Reshaping a minibinder for chloramphenicol acetyltransferase

A phenylalanine sits beside a methionine and a tyrosine on a helical surface of our target, chloramphenicol acetyltransferase from Pseudomonadota. An 89-residue minibinder covers this patch and the adjoining strand edge. The structures here are modeled, so read every effect on binding as a prediction, not a measurement.

Target sequence: MRAMLMPGVTLGEGAIIAANSVVTKYVPPYAVVGGNPATIIKYRFDEKTIRRLLALEMYTWSPEKFDALKPLICASNIDAIEAASRDFKA

Starting binder: QSRRRYFILLPDGRRVEITEEEARRLHSEFDPPLFAAYAGPPERMRKLRPVIPLSEARFIASGVFGGVIYDVYAVERDGDIYFIPYFRQ

Backbone model:
């Protein structure tokens, strides 16, 4: 079964919802939730890393920027992503 | 040695081979951002269409990228594993 989201629920960027979950309330950014009702299982990264990821706003990047930095994203190398993003001019 | 291959199925029908470690991250650690990195920006993710019936695939998790909720499924075909994104309606 997929995850069920109650009406009006907001999901934070980078959130993960496990299978067979019923989400009844806000899910914080980069939280992993599961169960019925869903509760936070863990956060994907520590607080400082989450703030860095949110600041990158990768979801706003142009397709060209995303494609250029894809190897770094796939390696999950946040330091390299930040440096390359800072230098990218397109 | 195992010869099992792992793929992400892109919206245009192409497949991208990924490493066993990348596949493990997607399956065991609920790490869909790796999948989103291959699929690209949210606009590309909204165009995803399942090329394999979802009844034949196992749901892994839902994730959020740029306000877009996506579901990730996995299916085994001919000994290989395919990870399939689907934009939630």
């Amino acid at each position: 079964m997929r995850a069920m989201l109650m009406p009006g629920v907001t999901l934070g960027e980078g959130a993960i919802i496990a299978a067979n979950s019923v989400v009844t309330k806000y899910v914080p950014p980069y939280a992993v939730v599961g169960g019925n009702p869903a509760t936070i299982i863990k956060y994907r990264f520590d607080e400082k890393t989450i703030r860095r990821l949110l600041a990158l706003e990768m979801y706003t990047w142009s397709p060209e920027k995303f494609d250029a930095l894809k190897p770094l994203i796939c390696a999950s190398n946040i330091d390299a992503i930040e440096a390359a993003s800072r230098d990218f001019k397109a | 040695q195992s010869r099992r291959r792992y793929f992400i199925l892109l919206p245009d029908g192409r497949r991208v081979e990924i490493t066993e470690e990348e596949a493990r991250r997607l399956h065991s650690e609920f790490d869909p951002p790796l999948f989103a990195a291959y699929a690209g920006p949210p606009e590309r993710m909204r165009k995803l269409r399942p090329v394999i019936p979802l009844s034949e695939a196992r749901f892994i998790a839902s994730g959020v990228f740029g306000g877009v909720i996506y579901d990730v499924y996995a299916v085994e075909r001919d000994g290989d594993i395919y990870f399939i994104p689907y934009f939630r309606q």

Binder Ser62 and Val64 pair backbones with the target strand running from Gly14 to Ile17. Binder Phe65 rests against target Met58, Tyr59 and Phe66, and the binder's second helix lies over target Ile73 and Cys74. Each mutant is built from, and compared with, the best design so far, called the template.

Asp31Asn and Gly63Ala modify the binder first, and its predicted affinity holds steady. Neutral Asn31 gives up the salt bridge to target Arg44, while Ala63, like the glycine, only grazes target Ala15 and Ile16. The bridge appears dispensable, though a new backbone hydrogen bond from binder Gly67 to target Glu13 may compensate. The template stays.

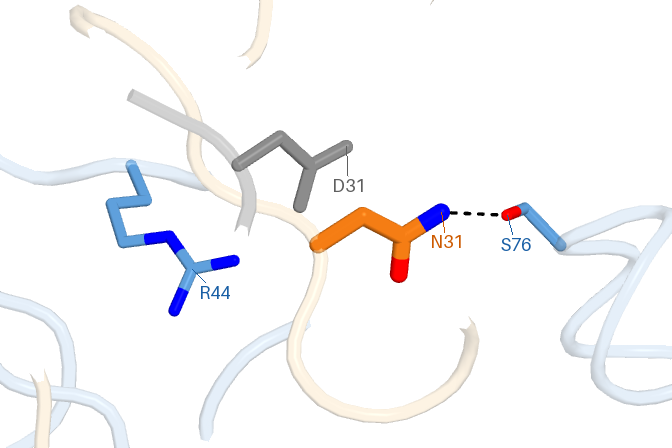
Asp31Asn near target Arg44 and Ser76, with the old side chain gray, the new one orange and target residues blue. Here and below, any dashes link polar atoms that lie close in one sampled model; the text follows the consensus of the predictions, so the two can differ.

With Gly40Tyr and Val64Glu in place, the binder is predicted to bind worse. Tyr40 reaches from a loop to target Lys70, and Glu64 preserves the strand pairing, but binder Arg25 and Leu34 lose their hold on target Cys74. A carboxylate against nonpolar target Leu11 may also be costly. Neither substitution is kept.

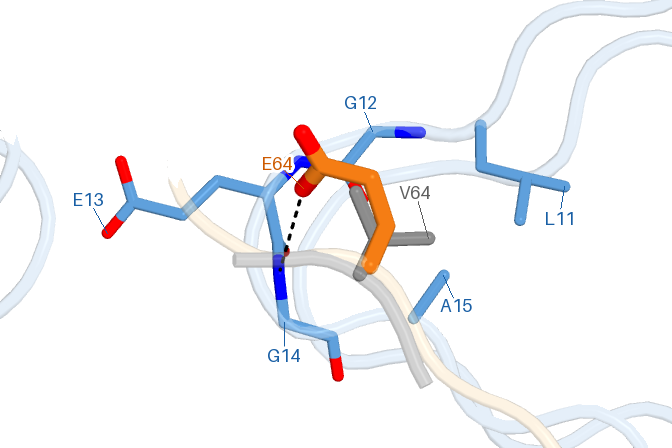
Val64Glu beside target Leu11 through Ala15.

Predicted affinity after Phe65Arg and Asp71Trp stands far below the template's. The mutant cannot be placed reliably, so its contacts are unknown. Plausibly, arginine suits the patch at target Met58, Tyr59 and Phe66 poorly, and tryptophan cannot replace the aspartate's salt bridge to target Arg2. Both are dropped.

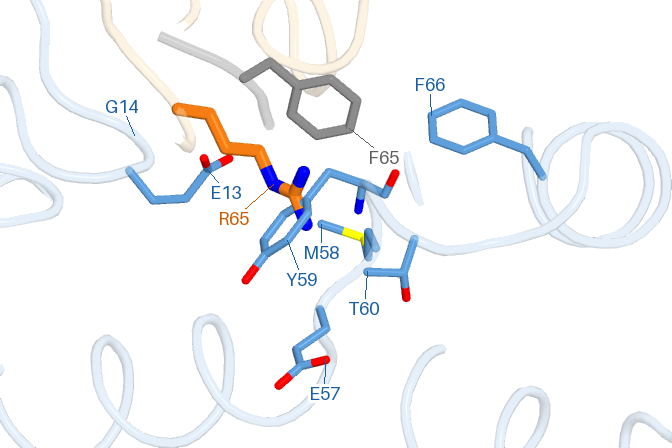
Phe65Arg laid onto the earlier design's pose, near target Met58, Tyr59 and Phe66.

The next mutant carries Pro33Leu and Phe59Thr, and its computed affinity rises. In the second helix, proline merely brushes target Arg44, whereas leucine reaches the nonpolar side chains of target Leu53 and Met58. On the pairing strand, Thr59 keeps contact with target Arg2 and Ala19 and adds Met1. Either could contribute, and both enter the template.

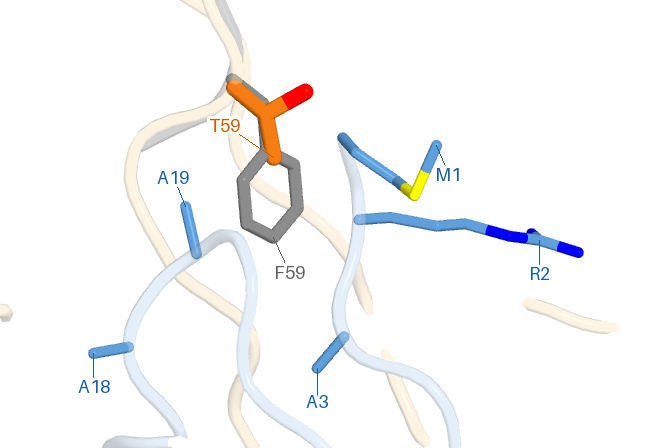
Phe59Thr with target Met1, Arg2 and Ala19.

With Pro32Phe and Phe35Leu in the same helix, the binder is expected to bind better. Phe32 takes over the proline's contact with target Ile16, while position 35 has no lasting contact before or after. Binder Phe30 now meets target Val32, although binder Asp31 loses its salt bridge. Better nonpolar packing may outweigh that loss. This mutant becomes the template.

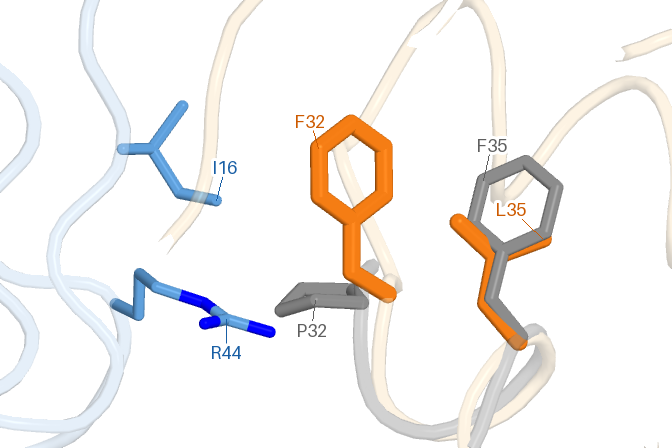
Pro32Phe and Phe35Leu, shown with target Ile16 and Arg44.

Modeled affinity after Arg44Leu and Asp71Tyr falls far below the template's, and no dependable complex emerges. In the template, binder Arg44 only skims target Pro63, but binder Asp71 forms a salt bridge with target Arg2. Losing that charge pair is the likelier cause, though it is not tested alone. The template stands.

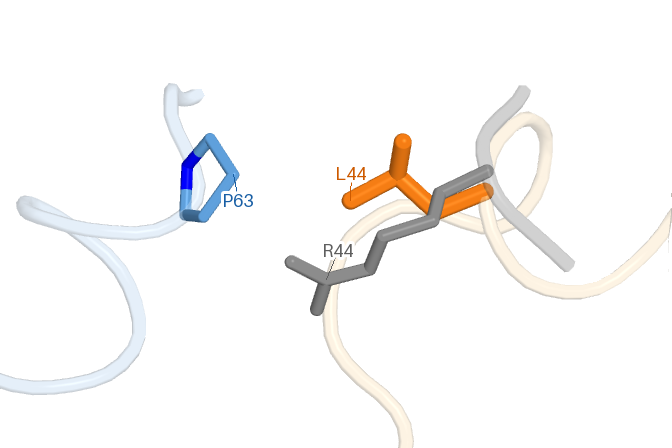
Binder substitution Arg44Leu near target Pro63.

Ala37Leu and Ala61Val come next, and predicted affinity falls. Val61 gains contact with target Ile16, but Leu37 loses the alanine's seat on target Ile73, and hydrogen bonds to target Cys74 and Ser76 disappear. The larger side chains may push apart closely fitted surfaces. Both alanines stay.

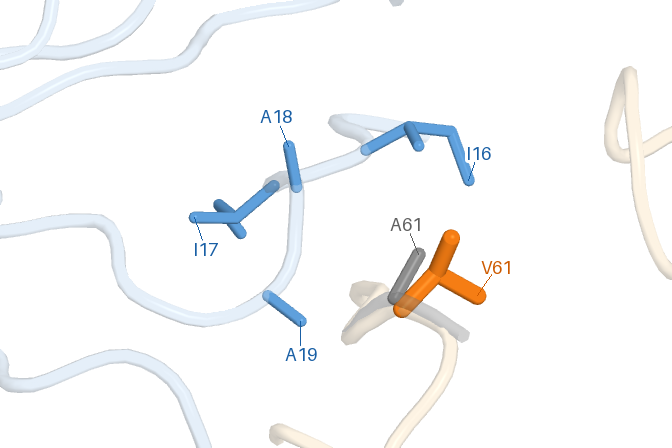
Ala61Val facing target Ile16 through Ala19.

With Thr59Phe and Tyr86Arg, the binder is predicted to bind about the same. Phe59 keeps the threonine's partners and adds target Ala3, while position 86 makes no stable contact either way. This hints that Leu33 mattered more than Thr59 in their shared gain. The template is unchanged.

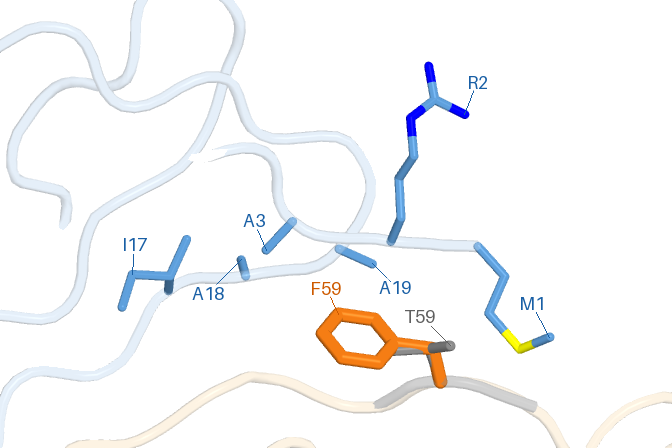
Thr59Phe among target Met1, Arg2, Ala3 and Ala19.

Computed affinity after Val64Glu and Ile69Tyr stands far below the template's. Tyr69 retains packing against target Leu5 and Leu11 and adds a hydrogen bond to the latter's backbone. However, Glu64 loses its backbone bond to target Ala15, as does binder Gly66 to target Glu13. Frayed strand pairing is a likely explanation, and the mutant is discarded.

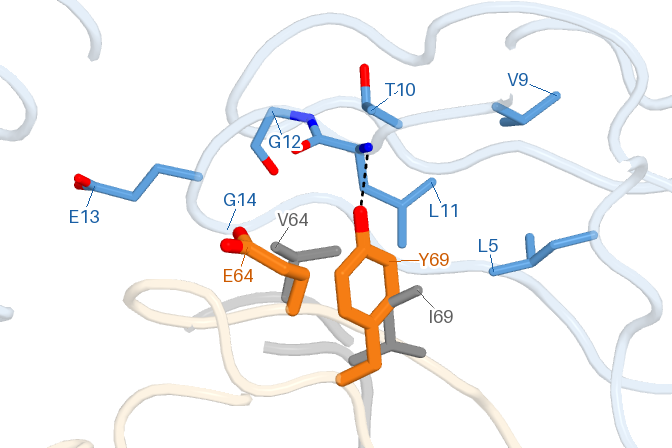
Val64Glu and Ile69Tyr with target Leu5, Leu11, Glu13 and Gly14.

Phe65Val and Arg88Glu then alter the binder, and its predicted affinity falls sharply. Glu88 turns a like-charge encounter with target Arg2 into a salt bridge, but loses the hydrogen bond to target Ala3. Val65 no longer reaches target Met58, Tyr59 or Phe66. Uncovering that patch probably costs more than the charge pair returns. Neither is retained.

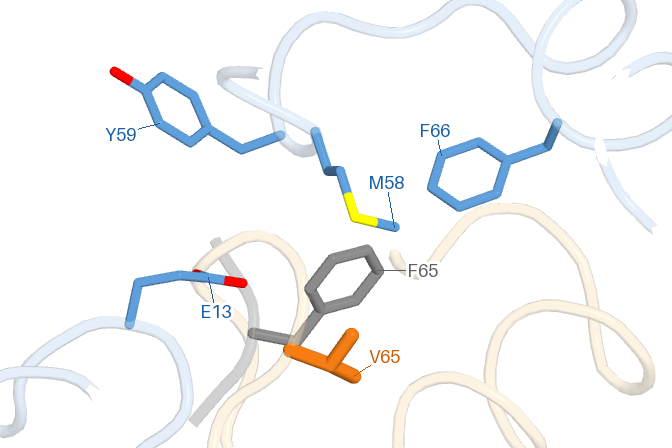
Phe65Val with target Glu13, Met58, Tyr59 and Phe66.

With Leu34Ser and Ala61Thr in place, the binder is expected to bind worse. Ser34 trades packing against target Cys74 for a hydrogen bond to its backbone, and Thr61 still only grazes target Ile16 through Ala19. Binder Arg25 and Asp31 lose their bonds to target Ser76. A polar contact may be poor payment for leucine's buried surface, and the template stays.

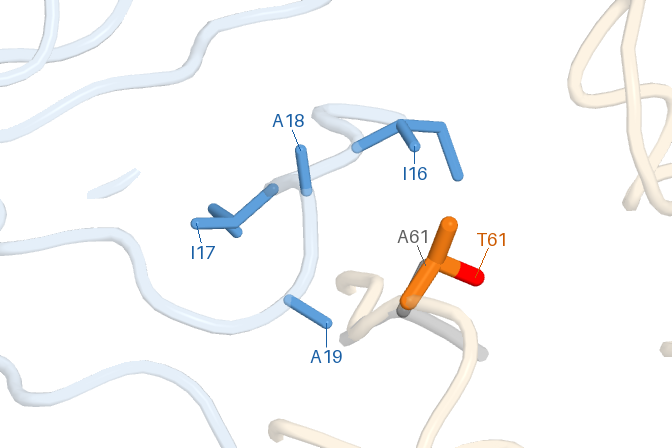
Ala61Thr alongside target Ile16 through Ala19.

Predicted affinity after Ala36Leu and Phe65Trp stands above the template's. Leu36, like the alanine, has only glancing contact with target Phe66. Trp65 engages target Met58, Tyr59 and Phe66 as phenylalanine does, and its broader ring may cover them more fully. Both carry forward, despite lost hydrogen bonds to target Cys74 and Ser76, so those bonds alone are unlikely to explain earlier declines.

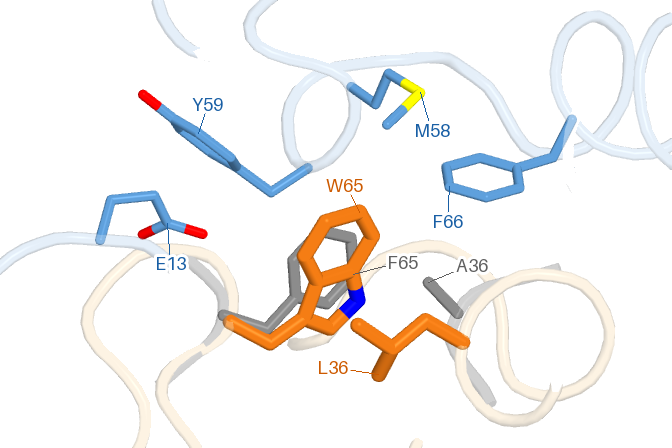
Phe65Trp and Ala36Leu with target Met58, Tyr59 and Phe66.

The binder next receives Arg14Ser and Val68Glu, and its modeled affinity rises. Neither new strand residue holds a lasting target contact. Serine does remove a positive charge near target Lys70, so relief of repulsion is a reasonable inference, though Glu68 may contribute too. Both join the template.

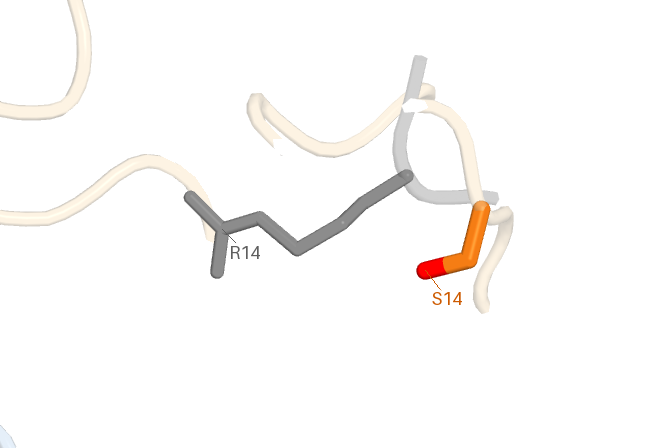
Arg14Ser, with no target residue near enough to draw.

With Arg25Asn and Phe30Ala, the binder is predicted to bind worse. Position 25, in the first helix, has no steady partner in either design. In the following loop, Ala30 keeps target Ile16 but loses target Val32, suggesting that the ring's reach is useful. The mutant is set aside.

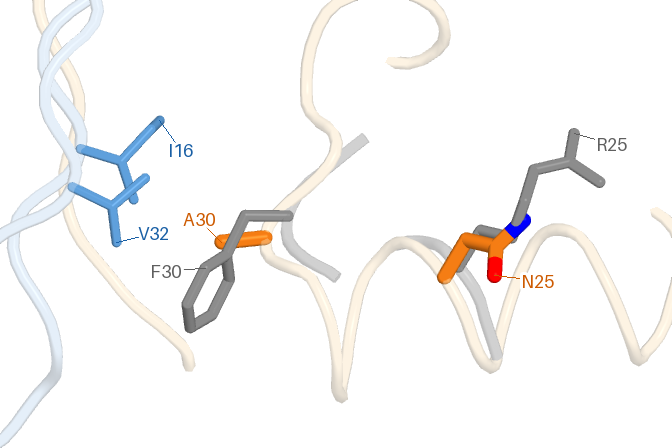
Phe30Ala and Arg25Asn, shown with target Ile16 and Val32.

Computed affinity after Thr59Tyr and Ala61Val lies far below the template's. Tyr59 adds a hydrogen bond to target Ala3 and Val61 meets target Ile16, yet binder Ile60 loses its backbone pairing with target Ala19. Added bulk may distort the strand, since both valine and threonine at position 61 accompany declines. Neither substitution is kept.

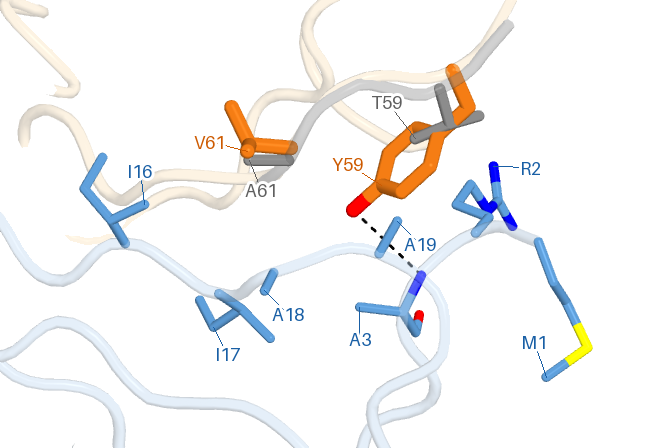
Tyr and Val introduced by Thr59Tyr and Ala61Val, with target Met1 through Ala3 and Ile16 through Ala19.

Val64Asn and Gly67Lys make up another mutant, and predicted affinity falls steeply. Asn64 still touches target Leu11 and hydrogen-bonds to target Ala15, but the backbone pairing with target Gly14 and Ala15 is gone. Lys67 loses the glycine's backbone bond to target Glu13, perhaps because this loop needs glycine's flexibility. The template remains.

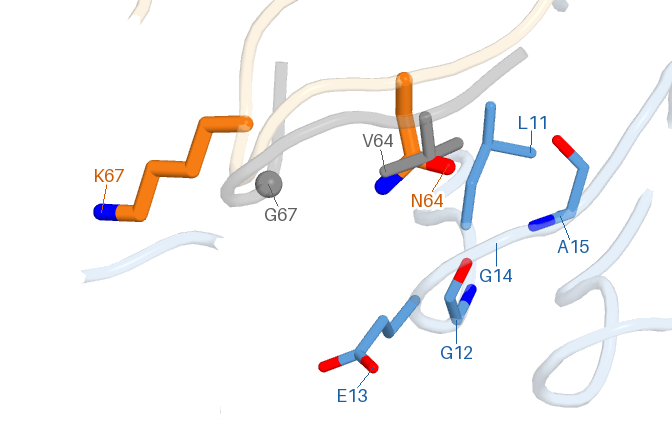
Val64Asn and Gly67Lys beside target Leu11 through Ala15.

With Arg44His and Val64Asn in place, the binder is expected to bind worse. In the third helix, His44 exchanges a salt bridge with target Asp67 for contact with target Pro63. Asn64 bonds to the backbone of target Leu11 but again abandons the strand pairing, which probably contributes to the decline. Both are dropped.

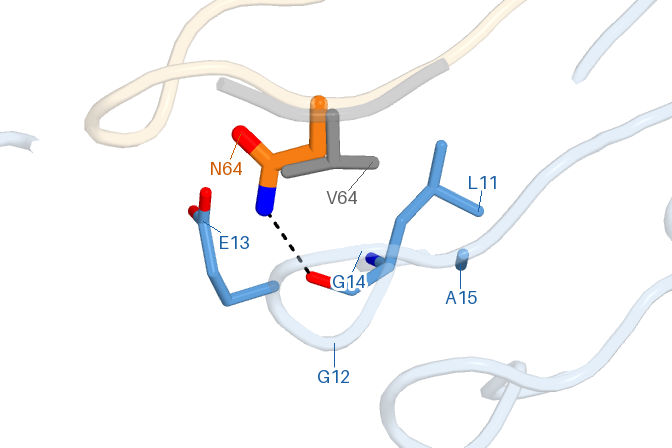
Val64Asn with target Leu11 through Ala15.

The best design therefore carries Arg14Ser, Pro32Phe, Pro33Leu, Phe35Leu, Ala36Leu, Phe59Thr, Phe65Trp and Val68Glu. Its interface is modeled with confidence, and it is predicted to bind far better than the starting binder.

Final binder: QSRRRYFILLPDGSRVEITEEEARRLHSEFDFLLLLAYAGPPERMRKLRPVIPLSEARTIASGVWGGEIYDVYAVERDGDIYFIPYFRQ

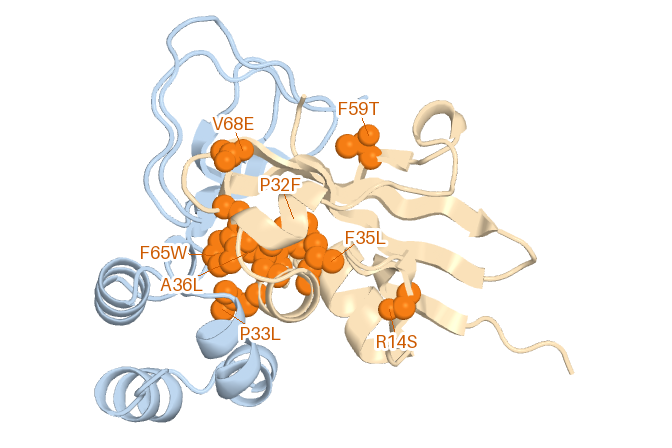
The final complex, with the target pale blue, the binder pale orange and side chains that differ from the start as orange spheres.

For this target, the predictions favor a binder strand paired through Ile60, Ser62 and Val64, with a small residue at 61, a nonpolar valine at 64 and glycines in the following loop. They favor a large aromatic at binder position 65, over target Met58, Tyr59 and Phe66, and an acid at binder position 71, facing target Arg2. Nonpolar side chains at binder positions 30, 32, 33 and 34 and a compact alanine at 37 complete the packing. Because the substitutions come in pairs, each preference is an inference. On that basis, the predictions argue against polar residues at binder position 64, small or charged ones at 65, branching at 61, aromatics at 71, and positive charge near target Lys70.